# Minibinder designs against a DUF3828 domain-containing protein

Target, a DUF3828 domain-containing protein: MNKLIFLVLLSTAALGAEDFQIPMQRALEFNRWYIKKVNNDRYPIQQGNEIDKFVTTSTMKKLRHADDPRYADAEFYEADFFIKSQYIGEDWAENVAIDSYDSDPVCVNVNITFGKKTQHTVIDCMVKEDGLWKIQSVAARDNN

Starting binder: SEEVMRRLQEVAARAARLLRELERRGPTPELDRRIEAVAEEAKEVAGKMGFKPLGRPAHILRFVVQLAQ

This is the structural model for those sequences.
Amino acid sequence: MNKLIFLVLLSTAALGAEDFQIPMQRALEFNRWYIKKVNNDRYPIQQGNEIDKFVTTSTMKKLRHADDPRYADAEFYEADFFIKSQYIGEDWAENVAIDSYDSDPVCVNVNITFGKKTQHTVIDCMVKEDGLWKIQSVAARDNN
Amino acid sequence: SEEVMRRLQEVAARAARLLRELERRGPTPELDRRIEAVAEEAKEVAGKMGFKPLGRPAHILRFVVQLAQ
Repeated sequence: MNKLIFLVLLSTAALGAEDFQIPMQRALEFNRWYIKKVNNDRYPIQQGNEIDKFVTTSTMKKLRHADDPRYADAEFYEADFFIKSQYIGEDWAENVAIDSYDSDPVCVNVNITFGKKTQHTVIDCMVKEDGLWKIQSVAARDNN
Repeated sequence: SEEVMRRLQEVAARAARLLRELERRGPTPELDRRIEAVAEEAKEVAGKMGFKPLGRPAHILRFVVQLAQ
């Protein structure tokens, strides 16, 4: 009885920790990649398909549709969808870190911070699509 | 610097006039070219202040107008 209970508790704890580490690393990998691309005048939403590995199909459809000049709505594009900012600060591209995480019934929410001198934080809603953790949506956190 | 701030004020003034014209007339190819040209100037000035503006040309114009205030 006691040996069986002890083994179950150890197994549950280990599985829980590993489950959150994967989406956290995926969000970090994406944001490091994305901000460097945009900082170097590359625009992954419009150029190629590499971004499809990191962002859900439904979100990419919306972003590519809104990027069409026929459907460009100023309110949808007032800030970069992933960075949630109208600009990149001086030290943001080289300073990307995980701040924290939590989960809800819809997603694993990963908080990503850009910069060290003036920090900017976004929240990536990570969901699993076809066996891969991908970004479904992004919210800003550090702008009141 | 004072020269960068003066250039920012000049670019922002032109941006504001173009944005008012866009609001009044709606988009045209001629107006889009003028907006794109001022957006390139806005990116240069903002870059000297340590900012890399993001988004479409009209959004960059709005950013530089706000930055100049």

All structures and binding changes here came from a model's prediction of each variant's interface, not from measurement.

Design 1. Following a swap to serine in place of Phe63, the binder was predicted to bind more weakly. Phe63, in its third helix, had rested against the target's Gln86 and Tyr87. With serine the binder could not be placed reliably, suggesting that the ring provided useful packing. The starting sequence remained the baseline.

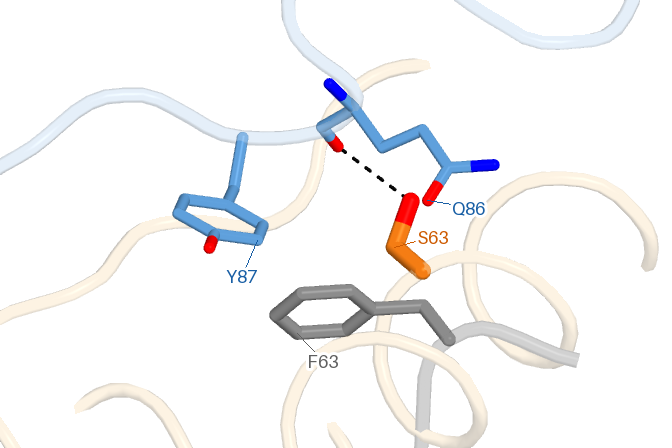
Serine (orange) in place of Phe63 (gray), with the target's Gln86 and Tyr87 (blue). Throughout, dashed lines are the polar contacts of just the one model drawn; the description keeps to bonds found in a majority of the models.

Design 2. With isoleucine present in place of Phe51, the binder's predicted hold tightened greatly. Both side chains lay against the target's Tyr87 from the binder's strand, so the contacts alone did not explain the gain. An aliphatic chain may have fitted that ring better. This design became the baseline.

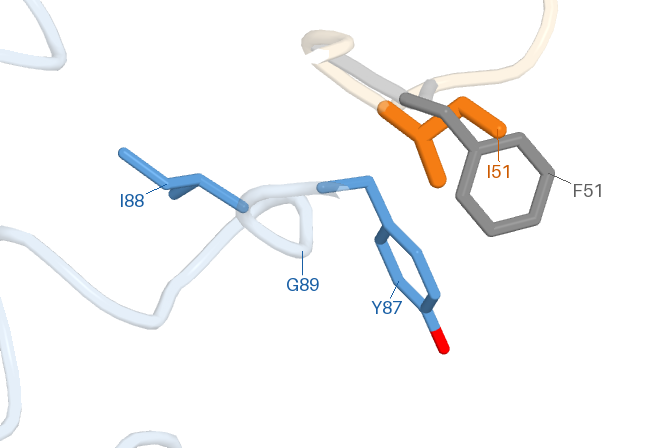
Isoleucine in place of Phe51, with target residues Tyr87, Ile88 and Gly89.

Design 3. Grafting valine in place of Lys52 and glutamine in place of Pro53 onto the baseline sharply loosened its modelled grip. In the binder's strand, Lys52 had touched the target's Asn39, formed a salt bridge with Asp41 and paired backbones with Ile88, while Pro53 only grazed Gln86 and Tyr87. No dependable complex emerged, and neither swap could be blamed alone. Both were dropped.

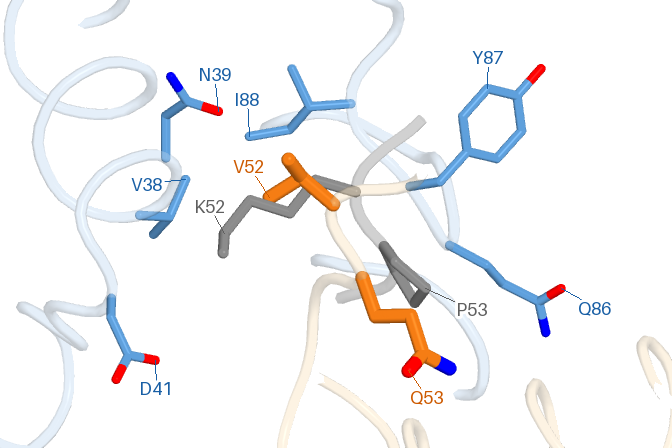
Valine and glutamine in place of Lys52 and Pro53, near the target's Asn39, Asp41, Gln86 and Tyr87.

Design 4. Given lysine in place of Leu54 and glycine in place of Arg62, the binder was predicted to bind far less readily. Its loop residue Leu54 had nestled among the target's Val38, Gln86, Tyr87 and Ile88, and Arg62 in its third helix had met the target's Phe76. Its placement became uncertain, possibly through a buried charge, a weakened helix or both. Neither swap was kept.

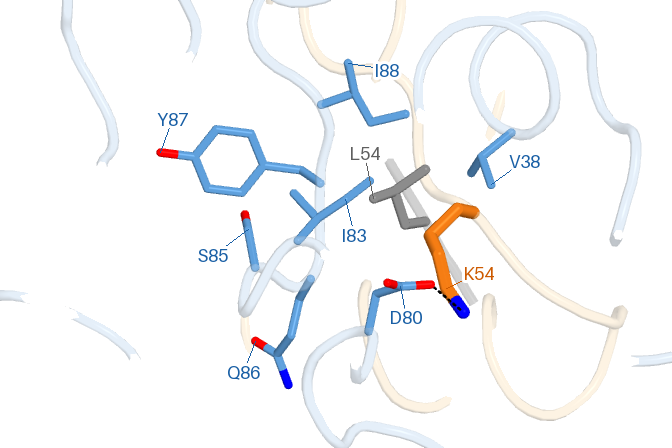
Lysine in place of Leu54, among target residues including Val38, Gln86, Tyr87 and Ile88.

Design 5. Following swaps to valine in place of Ile51 and serine in place of Pro53, predicted binding was much weaker, and the baseline stood. The model found no convincing arrangement. Valine offers less surface to the target's Tyr87, and serine restrains the binder's strand less than proline, but these possible causes were not separated.

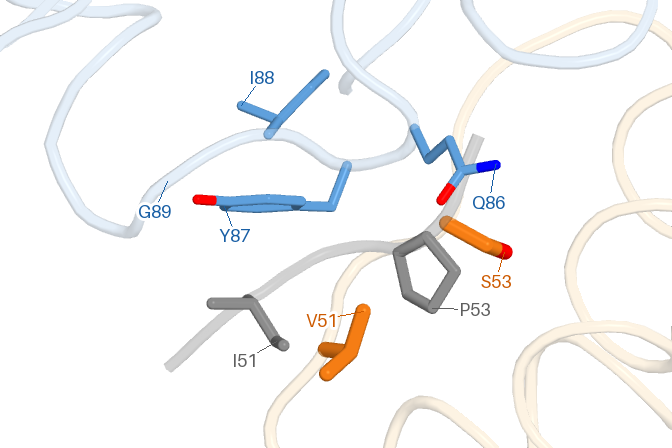
Valine and serine in place of Ile51 and Pro53, beside target residues Gln86 to Gly89.

Design 6. With glutamate in place of Lys52, the binder's hold was expected to loosen greatly. A negative side chain replaced the positive partner of the target's Asp41, and the complex could no longer be modelled with confidence. Repulsion where there had been a salt bridge was the likely cause. Lys52 stayed.

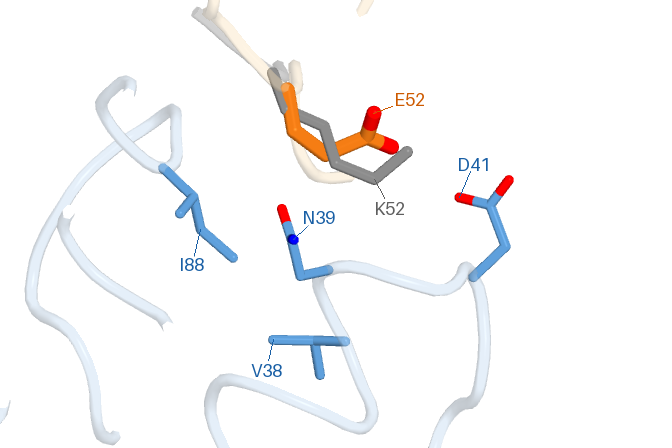
Glutamate in place of Lys52, with the target's Val38, Asn39, Asp41 and Ile88.

Design 7. Putting isoleucine in place of Lys52 loosened the baseline's predicted grip. The backbone hydrogen bond to the target's Ile88 survived, but the contacts with Asn39 and Asp41 disappeared. Backbone pairing apparently could not compensate for a nonpolar side chain beside these polar residues, and the swap was discarded.

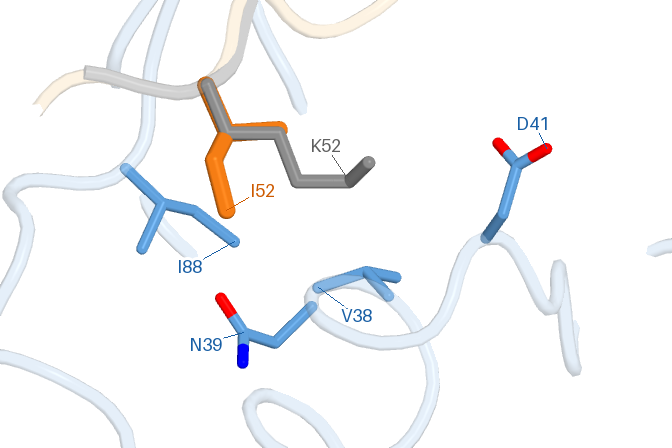
Isoleucine in place of Lys52, with the target's Val38, Asn39, Asp41 and Ile88.

Design 8. Carrying proline in place of His59, the binder was predicted to bind about as before. In its third helix, histidine had brushed the target's Phe76 and Tyr77, and proline was similarly peripheral, near Tyr77 and Gln86. A new salt bridge from the binder's Arg62 to the target's Glu78 brought no net benefit, so the baseline was unchanged.

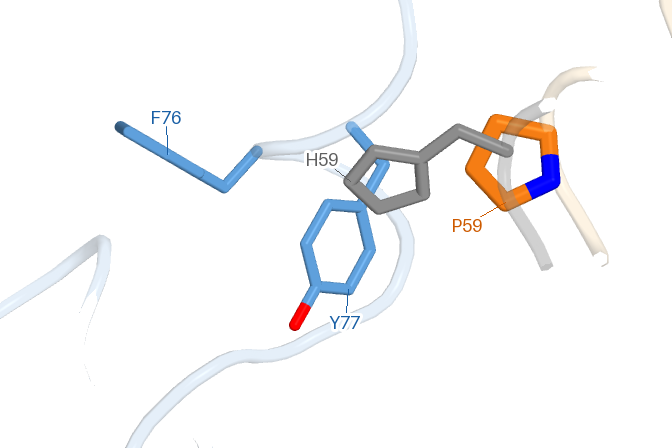
Proline in place of His59, near the target's Phe76 and Tyr77.

Design 9. Following a lone swap to lysine in place of Leu54, modelled binding was far weaker. Leucine's packing and its backbone hydrogen bond to the target's Gln86 gave way to an unreliable complex. This swap was thus damaging even with the binder's Arg62 intact, probably because a charge suited the target's nonpolar Val38 and Ile88 poorly. Leu54 was retained.

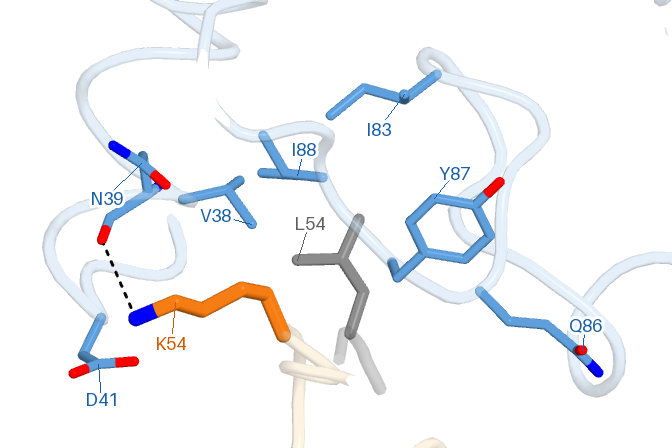
Lysine in place of Leu54, with target residues including Val38, Ile83, Gln86 and Ile88.

Design 10. When glycine stood in place of Ile51, the predicted hold slackened severely. No side chain remained to cover the target's Tyr87, and the binder had no trustworthy position. Glycine's flexibility may also have unsettled the strand. The baseline kept Ile51.

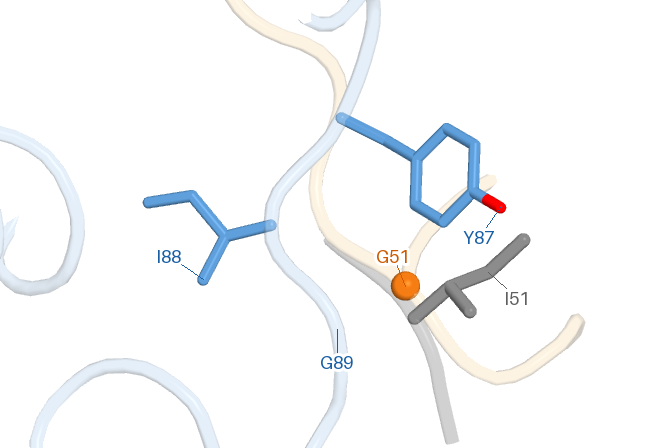
Glycine in place of Ile51, beside the target's Tyr87, Ile88 and Gly89.

Design 11. Grafting in leucine in place of Ile51 and glutamine in place of Lys52 weakened the computed grip. Leucine still met the target's Tyr87. Glutamine kept the backbone pairing with the target's Ile88 and hydrogen-bonded to Asp41 and the Asn39 backbone, but made no salt bridge. Either the lost charge or leucine's different shape could have been responsible, and both swaps were dropped.

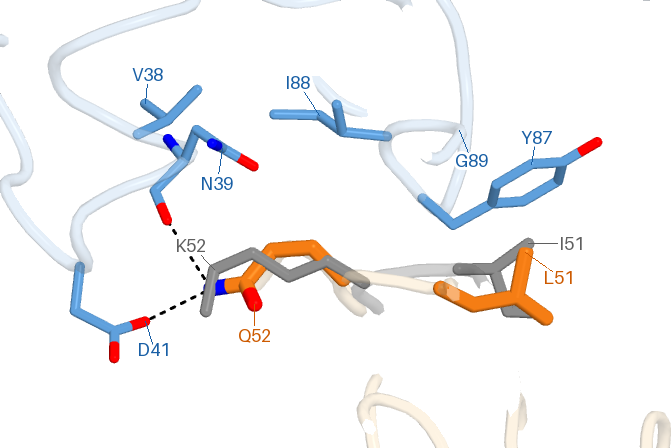
Leucine and glutamine in place of Ile51 and Lys52, near the target's Asn39, Asp41 and Tyr87.

Design 12. Given phenylalanine in place of Leu54, the binder was expected to bind much less readily. The ring kept leucine's neighbours and also reached the target's Tyr43, Asp80 and Ile83, yet the backbone hydrogen bond to Gln86 was lost. Its bulk may have pushed the binder's loop out of position. The baseline stood.

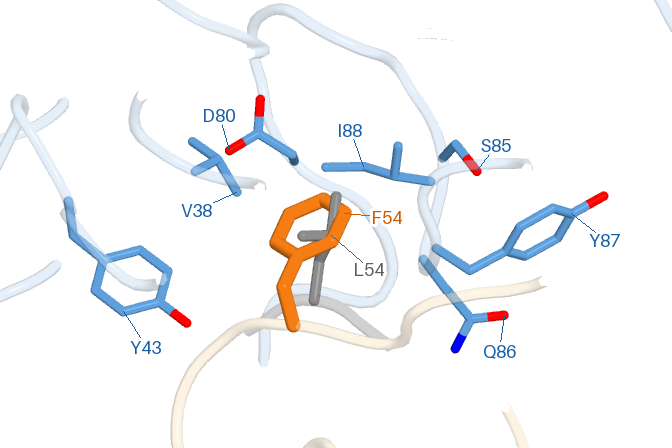
Phenylalanine in place of Leu54, among target residues including Tyr43, Asp80 and Gln86.

Design 13. Following a swap to methionine in place of Ile51, the binder was predicted to bind far more strongly. Methionine likewise leaned on the target's Tyr87, and the binder's Gln66 gained a hydrogen bond to the target's Gln86. The longer, flexible, sulfur-bearing chain may have followed the aromatic ring more closely. This became the baseline.

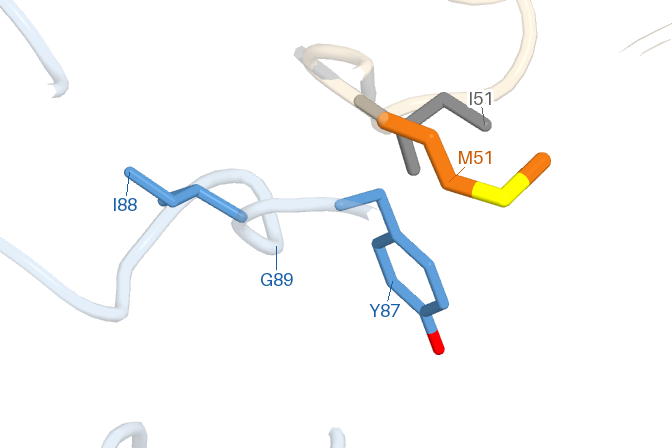
Methionine in place of Ile51, beside the target's Tyr87, Ile88 and Gly89.

Design 14. With asparagine in place of His59, the modelled hold stayed about the same. Histidine had only skimmed the target's Glu75 and Tyr77, and asparagine made equally faint contact with Phe76 and Tyr77, so little seemed to be gained or lost. The swap was not adopted.

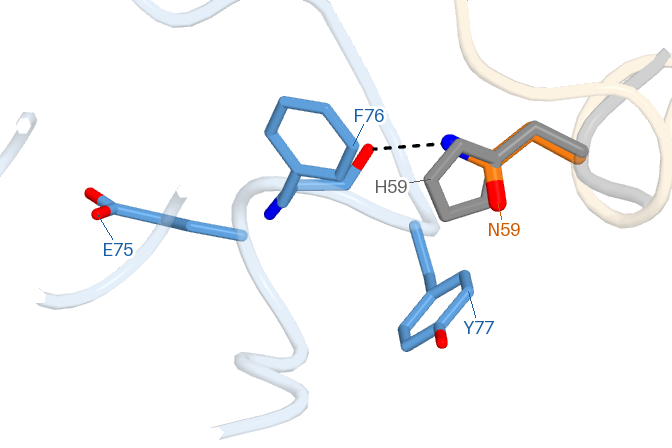
Asparagine in place of His59, near the target's Glu75, Phe76 and Tyr77.

Design 15. Grafting histidine in place of Lys52 and aspartate in place of His59 onto the baseline improved its predicted grip. His52 exchanged the salt bridge with the target's Asp41 for a hydrogen bond, added bonds to the backbones of Val38 and Asn39, and stayed paired with Ile88. The binder's Asp59 settled against the target's Tyr77. Elsewhere, binder Lys43 formed a salt bridge with target Asp41, and binder Leu54 reached target Asp80 and Ile83. Neither swap could be credited alone, and both entered the baseline.

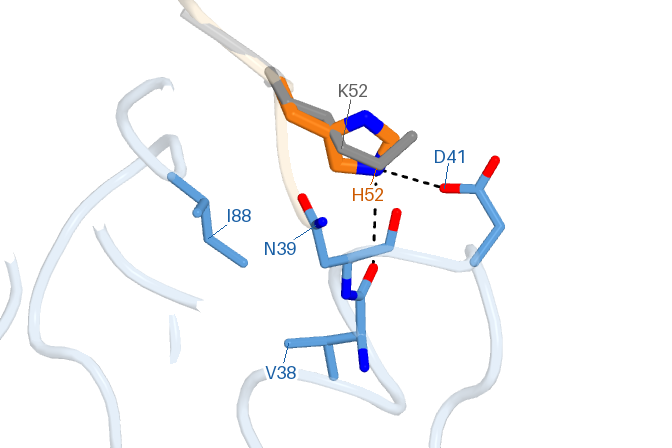
Histidine in place of Lys52, with the target's Val38, Asn39, Asp41 and Ile88.

Design 16. Carrying methionine in place of Leu54, the binder was predicted to bind less readily. Methionine kept the same neighbours and the backbone bond to the target's Gln86, so its own contacts did not explain the decline. The binder's His52, however, lost its bond to the target's Val38 backbone, perhaps through a small shift of the strand. Leu54 stayed.

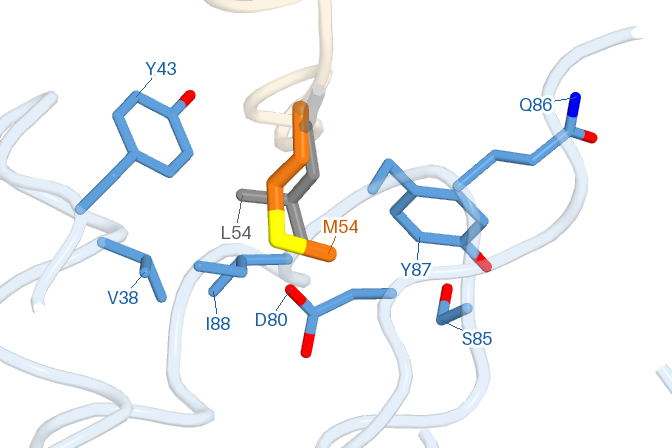
Methionine in place of Leu54, among target residues including Val38, Asp80, Gln86 and Ile88.

Design 17. Following a swap to glutamate in place of Lys43, computed binding was far weaker. This position in the binder's second helix lost its salt bridge with the target's Asp41 and found no stable partner, consistent with repulsion between like charges. The binder's His52 also let go of target Val38, and its Leu54 of target Asp80 and Ile83. A contact gained between binder Arg62 and target Phe76 did not compensate, and the swap was dropped.

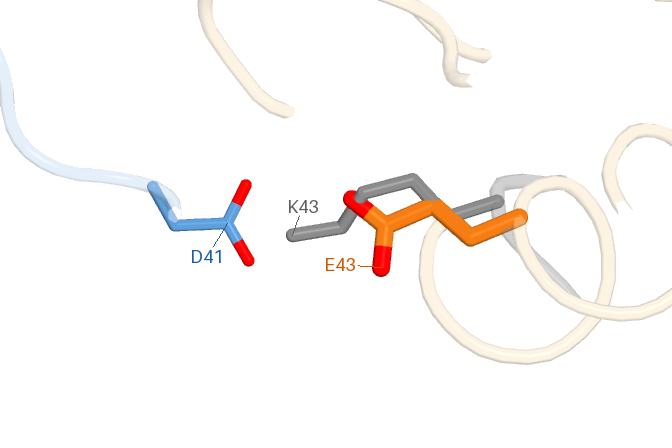
Glutamate in place of Lys43, with the target's Asp41.

The best overall was design 15, which carried Met51, His52 and Asp59. Its interface was modelled with confidence, and it was predicted to bind far better than the starting binder.

Final sequence: SEEVMRRLQEVAARAARLLRELERRGPTPELDRRIEAVAEEAKEVAGKMGMHPLGRPADILRFVVQLAQ

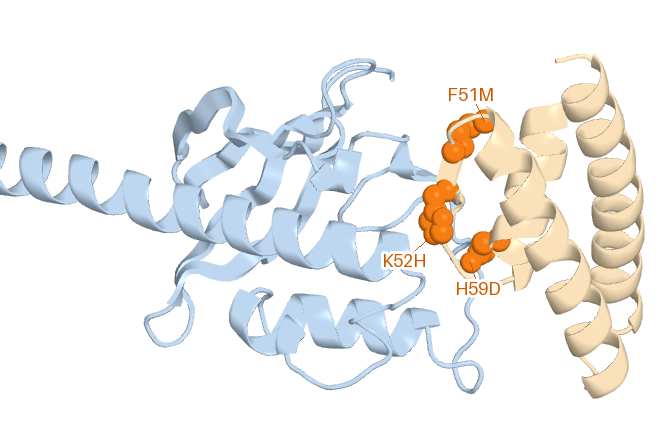
The final complex, with the target pale blue, the binder pale orange and side chains changed from the start as orange spheres.

The predictions favored a binder whose backbone paired with the target's, through binder Gly50, His52 and Leu54 to target Glu90, Ile88 and Gln86 respectively, with a further bond from the binder's Gly55 backbone to target Tyr43. Nonpolar packing accompanied this pairing. Methionine did best at binder position 51 against target Tyr87, leucine beat lysine, phenylalanine and methionine at 54, and phenylalanine beat serine at 63.

Near the target's Asn39 and Asp41, the predictions favored a positive charge at binder position 43 and a hydrogen-bond donor at 52, either lysine or histidine, the latter tested only alongside Asp59. Position 59 itself tolerated varied side chains. They disfavored acidic residues facing the target's Asp41, a nonpolar side chain at 52, small residues at 51 or 63, and charge or extra bulk at 54.